Q: A tryptophan sits beside two glycines in a loop of the target, a glycine cleavage system transcriptional repressor from Gammaproteobacteria, or possibly one domain of it. The binder is a nanobody, numbered sequentially rather than by an antibody scheme.

The target sequence is MQHLVLTVIGADQTGLVKSLSEILNKNEANWLASNLSHLRGYFAGVIEVAVPESNLVSLTNELSNIVGLTVTTYLSNHVEAHQEQELEFVITGNDRRGIVQDLASVISHKGANIVSFVSTHQTAPNWGGELFHAVARVILPAGLSADVIVEALEQLASDIIVDVELDKAS

The starting nanobody is EVQLVESGGGLVQPGGSLRLSCAASGGISSNDYMGWFRQAPGKEREFVAAISLKSGRTAYADSVKGRFTISADNSKNTAYLQMNSLKPEDTAVYYCAKADLGLRIDWGQGTLVTVSS

Predicted starting complex, target first:
Amino acid sequence: MQHLVLTVIGADQTGLVKSLSEILNKNEANWLASNLSHLRGYFAGVIEVAVPESNLVSLTNELSNIVGLTVTTYLSNHVEAHQEQELEFVITGNDRRGIVQDLASVISHKGANIVSFVSTHQTAPNWGGELFHAVARVILPAGLSADVIVEALEQLASDIIVDVELDKAS
Amino acid sequence: EVQLVESGGGLVQPGGSLRLSCAASGGISSNDYMGWFRQAPGKEREFVAAISLKSGRTAYADSVKGRFTISADNSKNTAYLQMNSLKPEDTAVYYCAKADLGLRIDWGQGTLVTVSS
């Protein structure tokens, strides 16, 4: 079995997931992890697939021919490492330009890696501004505590709240 | 539907203290945020403090950090704002607010705080 990572993007239309799954099944491929979203009229995301080596070329060709989707395939040689702590940070506060860049820079500067980032932005009519909410899943290097990251994130602005959820604590 | 009722405002001298309360009636979730905003005459409403009802973690405007303390009593659905070392610049109408995870905001009616000699 070969592992692939697919990226997909196309204008939102019905049957896109069905078309992807049919092509995968035809090639004896297994749909593993995925993260797919609709944003601004587009359907996009990533899919992890396992496929028999003998079907790799056939699968890749069929994926590239899907009408309405752009699909790019990447062979993965990555072996999952499960030694590192993974945490979930929930960030809520006043929105401002550059807040995502600042959050990412703080996390990266501490040596941690963002593996998932989901954010929303909302205008609140009586708030006098805009609200920002994000959930970031982060892998911490060995020996780094969540409190170090929380303190650094809160120092970006005093008007944000950073909550931590420990999904993989020992 | 939630209703927020502020209390505790009044007249105080510079350097004095006040404690504001905000009692919530109706739908409050442990995932909600409660907070305080203020509006001085002729100025825009500004953020003062907020607390996560889930975690108890807090946020403050720089202008009040170290002087004001927000807390919550989830059993009473009440948030408190302890205001110490009050300055004339703190004079404003103080509004309680509640935000859910969908970022919908409910507002209280406001309570006046006046800081003057």
């Amino acid at each position: 079995m070969q592992h692939l990572v697919l990226t997909v993007i196309g204008a939102d239309q019905t049957g896109l997931v069905k078309s992807l799954s049919e092509i995968l099944n035809k090639n004896e491929a297994n749909w593993l992890a995925s993260n797919l979203s609709h944003l601004r009229g587009y359907f996009a995301g990533v899919i992890e697939v396992a496929v028999p080596e003998s079907n790799l070329v056939s699968l890749t060709n069929e994926l590239s021919n899907i009408v309405g989707l752009t699909v790019t395939t990447y062979l993965s040689n990555h072996v999952e490492a499960h030694q590192e702590q993974e945490l979930e940070f929930v960030i809520t506060g006043n929105d401002r330009r550059g807040i995502v860049q600042d959050l990412a820079s703080v996390i990266s500067h501490k040596g941690a890696n963002i593996v998932s980032f989901v954010s929303t932005h909302q205008t609140a009519p009586n708030w006098g501004g805009e609200l920002f909410h994000a959930v970031a899943r982060v892998i911490l290097p060995a020996g780094l505590s969540a409190d170090v990251i929380v303190e650094a994130l809160e120092q970006l602005a005093s008007d944000i709240i950073v909550d931590v959820e420990l999904d993989k604590a020992s | 539907e939630v209703q927020l009722v502020e209390s505790g405002g009044g007249l105080v001298q510079p350097g004095g203290s006040l404690r504001l309360s905000c009692a919530a009636s109706g739908g409050i979730s442990s995932n909600d945020y409660m907070g305080w905003f203020r509006q001085a005459p002729g100025k825009e409403r500004e953020f003062v403090a907020a607390i996560s009802l889930k975690s108890g973690r807090t946020a403050y405007a720089d202008s009040v950090k170290g002087r004001f303390t927000i807390s919550a009593d989830n059993s009473k659905n009440t948030a408190y704002l302890q205001m110490n070392s009050l300055k004339p610049e703190d004079t404003a109408v103080y509004y309680c607010a509640k935000a859910d995870l969908g970022l919908r905001i409910d507002w209280g009616q406001g309570t006046l705080v006046t800081v003057s000699s």

What kind of evidence is there?

A: Every structure and outcome here is a computed view of the interface, with no experiment behind it.

Q: The first candidate is Gly102Tyr, in the binder's CDR3. What does the glycine touch?

A: The starting design has no reliable pose, so its contacts are unknown. Predicted binding is essentially unchanged. The pose stays uncertain with the added ring, and the glycine is kept.

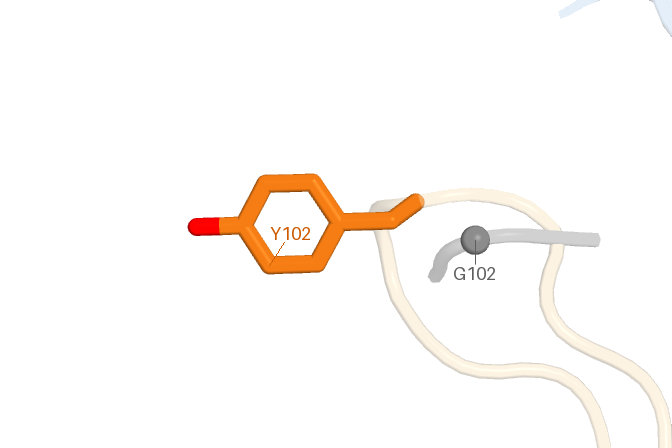
Gly102Tyr is shown with no target residue near enough to draw, in a scheme where old side chains are gray, new ones orange and target residues blue. Here and below, any dashes link polar atoms that lie close in one sampled model; the discussion ignores those that don't recur across predictions.

Q: What about Ser55His, in CDR2?

A: The serine has no known partner, and the predicted effect of replacing it is negative. Histidine is bulkier, but with neither version placed confidently, no contact explains the loss.

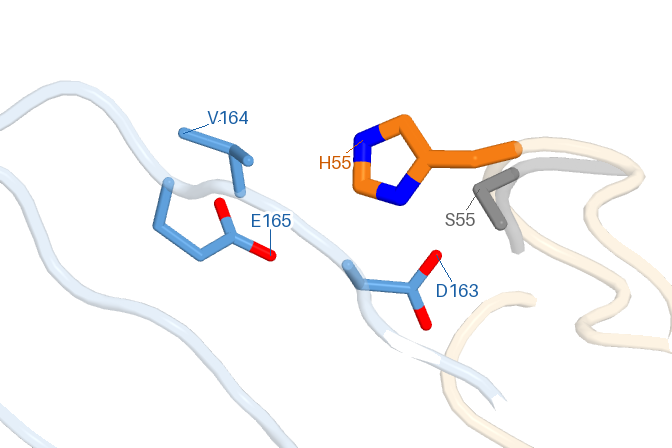
Ser55His is shown near the target's Asp163, Val164 and Glu165.

Q: And Ser55Asp + Ala59Tyr, both in CDR2?

A: Neither original residue has contacts that can be trusted. The pair comes out behind in the prediction, still without a settled pose. An acid and a large ring arrive together, so neither can be blamed alone.

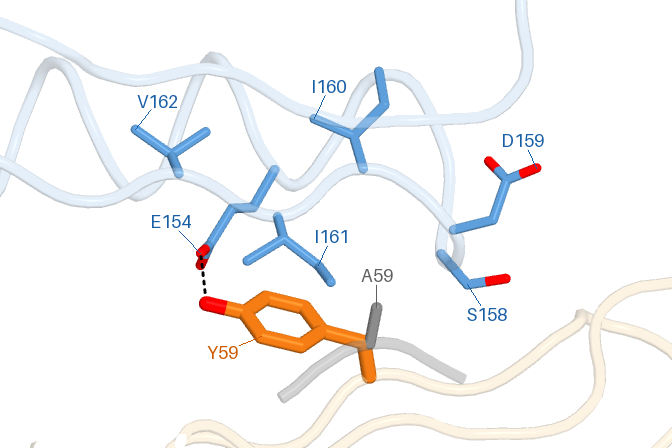
Ala59Tyr is shown with the target's Glu154 and the stretch from Ser158 to Val162.

Q: How does Tyr33Ser fare, in CDR1?

A: The tyrosine's partners are likewise unknown, and predicted binding stays about level. The serine does rest against the target's Thr92, but that brings no advantage, so the mutation is not carried forward.

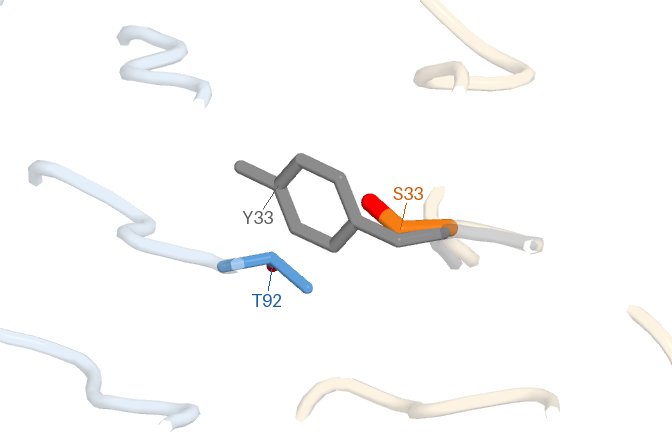
Tyr33Ser is shown beside the target's Thr92, with the old binder overlaid on the new pose.

Q: What if the same tyrosine becomes an acid, Tyr33Asp?

A: Measured against the same unplaced starting design, this is expected to hurt. Since serine is tolerated, the added charge may matter more than the missing ring, though there is no dependable pose to confirm it.

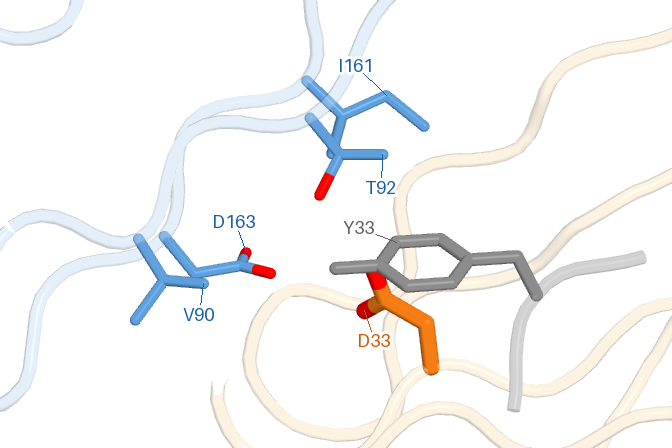
Tyr33Asp is shown near the target's Val90, Thr92, Ile161 and Asp163.

Q: What does Ser52Tyr do in CDR2?

A: This serine also has no assignable contacts. The mutation is predicted to diminish binding. A large ring may be hard to accommodate here, but the docking is too uncertain to show why.

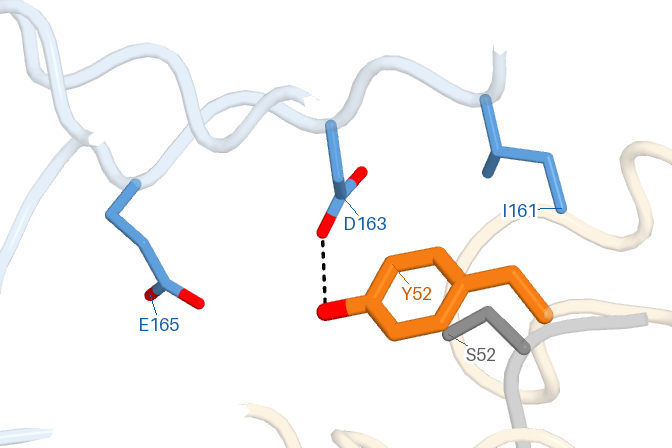
Ser52Tyr is shown with the target's Ile161, Asp163 and Glu165.

Q: Back in CDR3, what about Leu103Trp?

A: Where the leucine meets the target is unresolved, and tryptophan makes little difference to predicted binding. The larger hydrophobic surface yields no convincing pose, and the leucine stays.

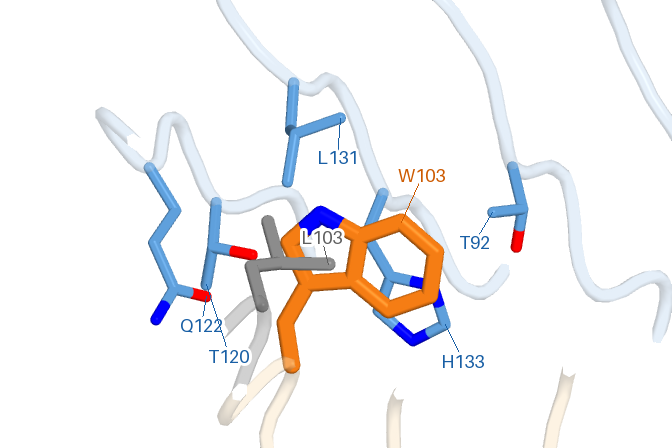
Leu103Trp is shown near the target's Thr92, Thr120, Gln122, Leu131 and His133.

Q: And Ile105Leu, in the same loop?

A: The isoleucine has no established partner. This candidate comes out roughly even in the prediction. The leucine lies against the target's Leu131, but rearranging an aliphatic side chain apparently offers little, and the starting design remains the best design so far.

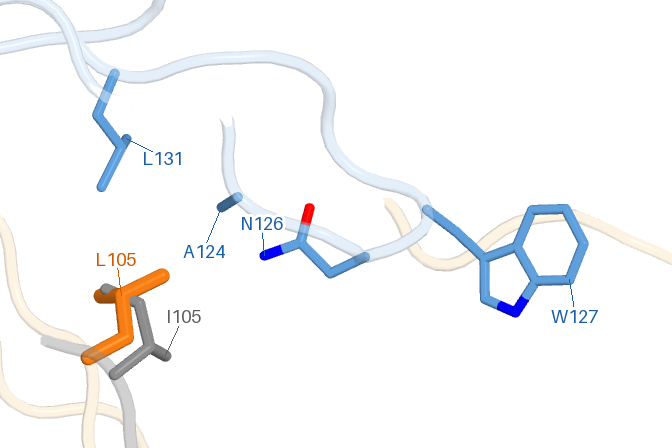
Ile105Leu is shown with the target's Ala124, Asn126, Trp127 and Leu131.

Q: How about Leu103Phe?

A: Again the leucine's contacts are unknown. Phenylalanine is predicted to boost binding, and this becomes the best design so far. The ring settles against two target strands, touching Val118, Ser119 and Thr120 on one and His133, Ala134 and Val135 on the other. A flat, nonpolar ring probably suits this patch of sheet. Tryptophan brings no such gain, which suggests that shape matters more than bulk.

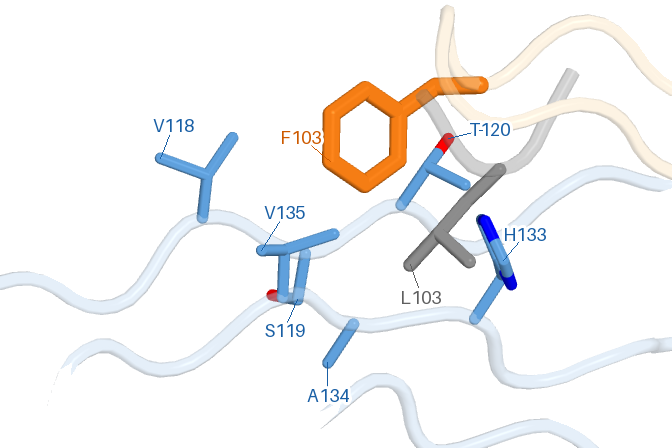
Leu103Phe is shown against the target's Val118 to Thr120 and His133 to Val135, with the old binder overlaid on the new pose.

Q: With Phe103 in place, what does Arg57Lys do in CDR2?

A: The arginine forms a salt bridge with Glu154, on a target helix. Predicted binding is improved, and the lysine is kept. It preserves the salt bridge, lies along the target's Ile161 and donates a hydrogen bond to the backbone of Val162. Its compact charged tip may fit between helix and strand more easily than arginine's broad one. Elsewhere, the binder's Ser52 gains contact with Ile161, and its Trp107 with Glu130.

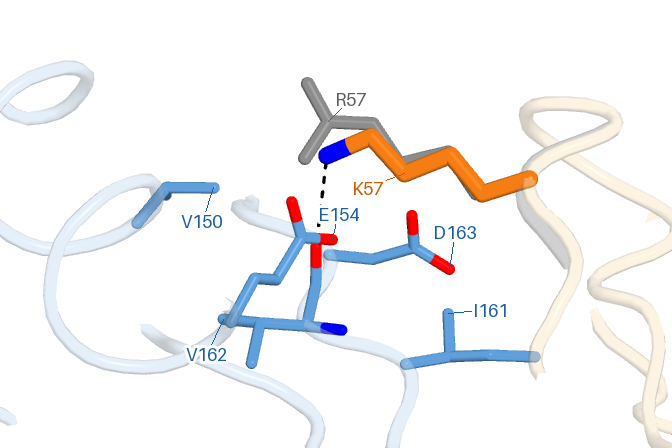
Arg57Lys is shown among the target's Val150, Glu154, Ile161, Val162 and Asp163.

Q: What happens when Ile105Gln is added?

A: The isoleucine now touches the target's Gln122 and Leu131, and its backbone hydrogen-bonds to Gln122. The predicted effect is positive, making this the best design so far. Glutamine keeps that backbone bond and the packing against Leu131, and adds a hydrogen bond to Leu131's backbone. The binder's Phe103 also gains a backbone bond to Thr120. An amide can probably satisfy a polar backbone group in a way that isoleucine and leucine cannot.

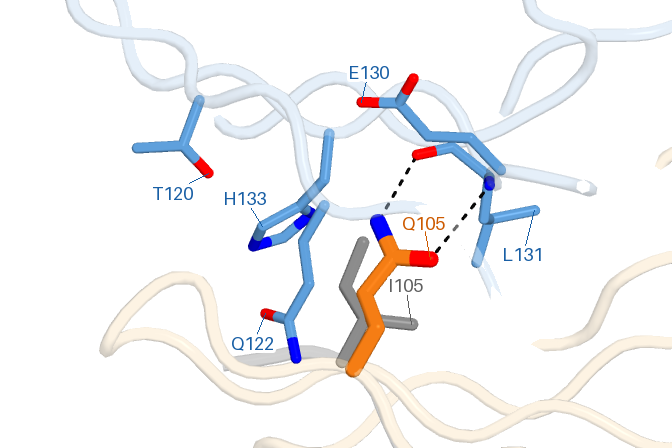
Ile105Gln is shown with the target's Thr120, Gln122, Glu130, Leu131 and His133.

Q: How does Tyr33Ser fare in this background?

A: Here the tyrosine contacts the target's Val90, Thr92, His133, Ile161 and Asp163, and hydrogen-bonds to Asp163. Removing it is expected to hurt, so it stays. Serine retains only Thr92, presumably being too short to span the strands. The same mutation may be neutral in the starting design because there is no settled interface to lose.

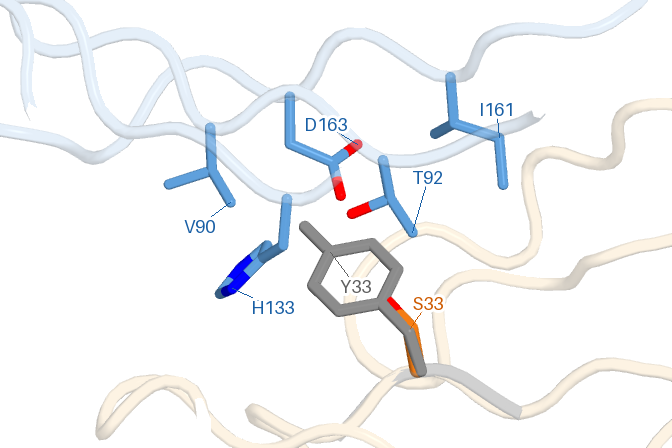
Tyr33Ser is shown with the target's Val90, Thr92, His133, Ile161 and Asp163.

Q: What about Phe103Leu, restoring the original residue?

A: The phenylalanine covers the target's Val118 to Thr120 and His133 to Val135, with a backbone hydrogen bond to Thr120. The reversal comes out far behind in the prediction and is dropped. Leucine touches Thr120, Gln122, Leu131, Phe132 and His133, but misses both valines and loses the hydrogen bond. The binder's Ser52 also parts from Ile161. The ring therefore seems to anchor the interface even with Lys57 and Gln105 present.

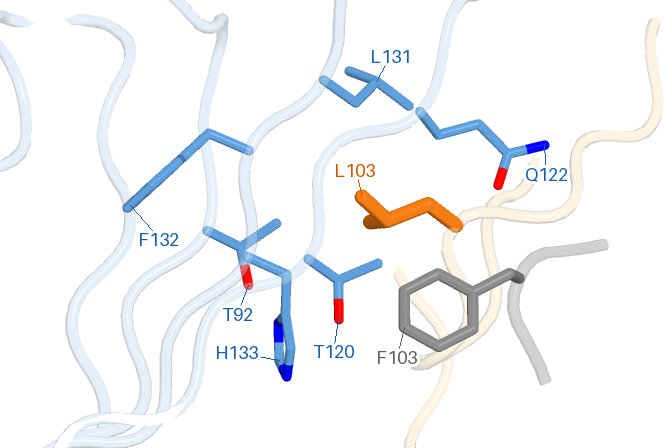
Phe103Leu is shown near the target's Thr120, Gln122 and Leu131 to His133, with the old binder overlaid on the new pose.

Q: What does Lys57Tyr do?

A: The lysine pairs with the target's Glu154, lies along Ile161 and bonds to the Val162 backbone. Predicted binding is sharply reduced, and the pose is no longer reliable. Tyrosine offers packing surface and a hydroxyl but no positive charge, so the lost salt bridge is a plausible cause.

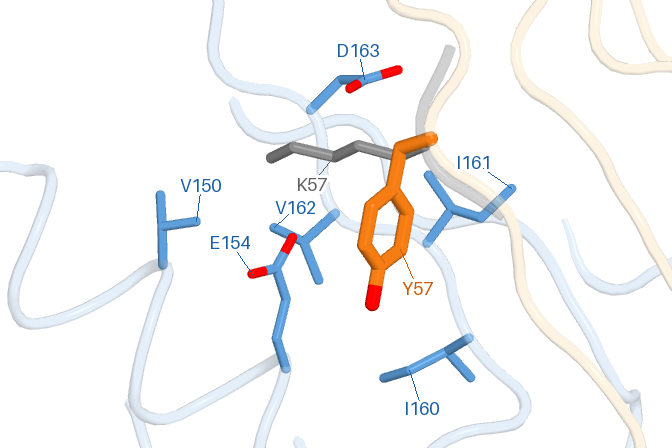
Lys57Tyr is shown near the target's Val150, Glu154 and Ile160 to Asp163, with the variant overlaid on the earlier design's pose.

Q: And Lys57Asn, a smaller, polar replacement?

A: It replaces the same lysine, with its links to Glu154, Ile161 and Val162. The predicted effect is strongly negative, again leaving no trustworthy pose, and Lys57 stays. With both a large and a small neutral residue faring so poorly, the position most likely needs a positive charge on a long side chain.

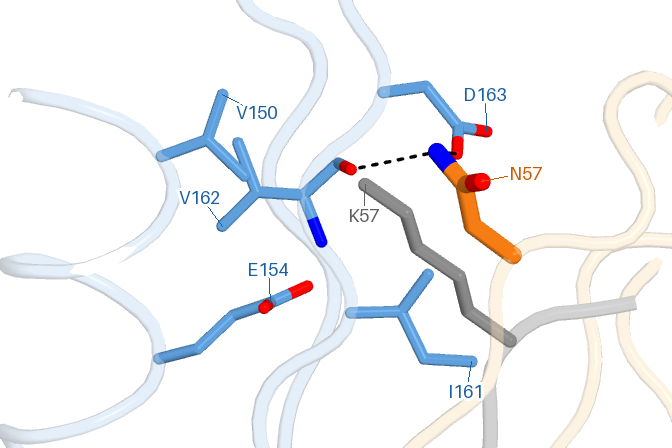
Lys57Asn is shown with the target's Val150, Glu154, Ile161, Val162 and Asp163.

Q: What about Gly35Leu + Ile51Tyr, in CDR1 and CDR2?

A: The glycine makes no consistent contact, and the isoleucine only grazes the target's Ile161. Together the mutations come out ahead in the prediction, and both are kept. Leu35 reaches the target's Thr92, Gly93 and Leu131, while Tyr51 still just brushes Ile161. The leucine may fill a gap left by glycine, but neither mutation appears alone, so the credit cannot be divided.

The surroundings shift too. The binder's Ala50 takes over from Ala59 against Ile161, and Gln105 now rests on Gln122. The backbone bonds from Phe103 to Thr120 and from Gln105 to Gln122 are lost.

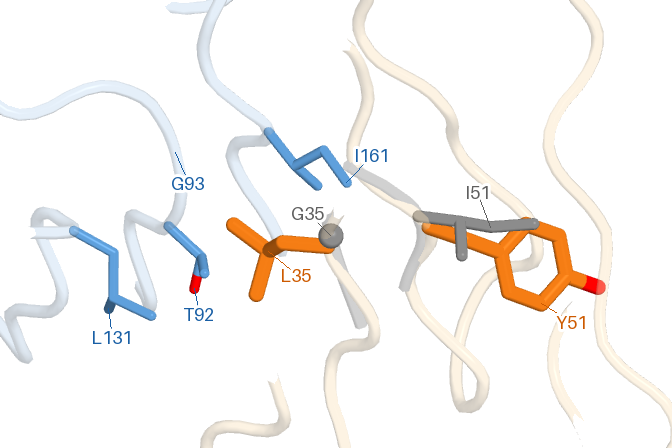
Gly35Leu + Ile51Tyr is shown with the target's Thr92, Gly93, Leu131 and Ile161.

Q: Which design is the best overall?

A: The one carrying Gly35Leu + Ile51Tyr + Arg57Lys + Leu103Phe + Ile105Gln. It comes out far ahead of the start in the prediction, although its modelled interface is only moderately certain.

Its sequence is EVQLVESGGGLVQPGGSLRLSCAASGGISSNDYMLWFRQAPGKEREFVAAYSLKSGKTAYADSVKGRFTISADNSKNTAYLQMNSLKPEDTAVYYCAKADLGFRQDWGQGTLVTVSS

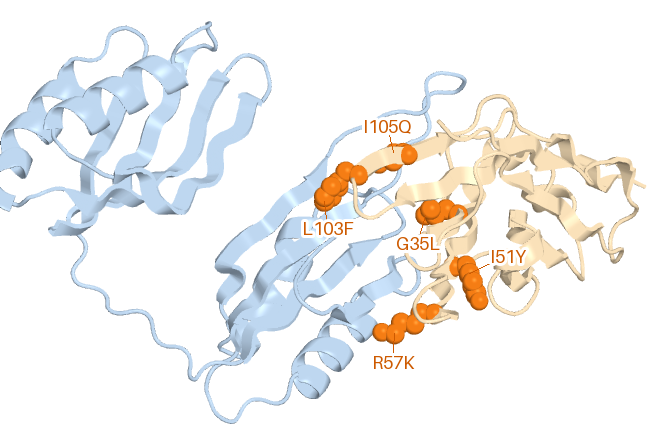
The whole final complex is shown with the target pale blue, the binder pale orange and the side chains that differ from the start as orange spheres.

Q: So what does this target want from a binder?

A: The predictions favor aromatic rings across its strands and a positive charge near its helix. On the binder, that means phenylalanine at 103 over the patch around the target's Val118 and Val135, tyrosine at 33 reaching from Val90 to Asp163, and lysine at 57 facing Glu154. They also favor glutamine at 105 beside the target's Leu131, and Leu35 with Tyr51 as a pair.

In the final model, the binder's framework residues Phe37, Gln39, Arg45, Tyr95 and Trp107 surround the target's loop tryptophan, Trp127, though no candidate tests them. In CDR2, Ser52 and Ser55 hydrogen-bond to the target's Asp163, and Lys54 pairs with Glu165, which suggests that this acidic edge suits small hydrogen-bond donors and basic residues.

Above all, the predictions argue against neutral replacements at 57 and leucine at 103, and also against shortening Tyr33 once the interface has formed. Aspartate at 33, tyrosine at 52, histidine at 55 and Ser55Asp + Ala59Tyr are disfavored too, but only in a design with no settled pose, so the reasons are less certain.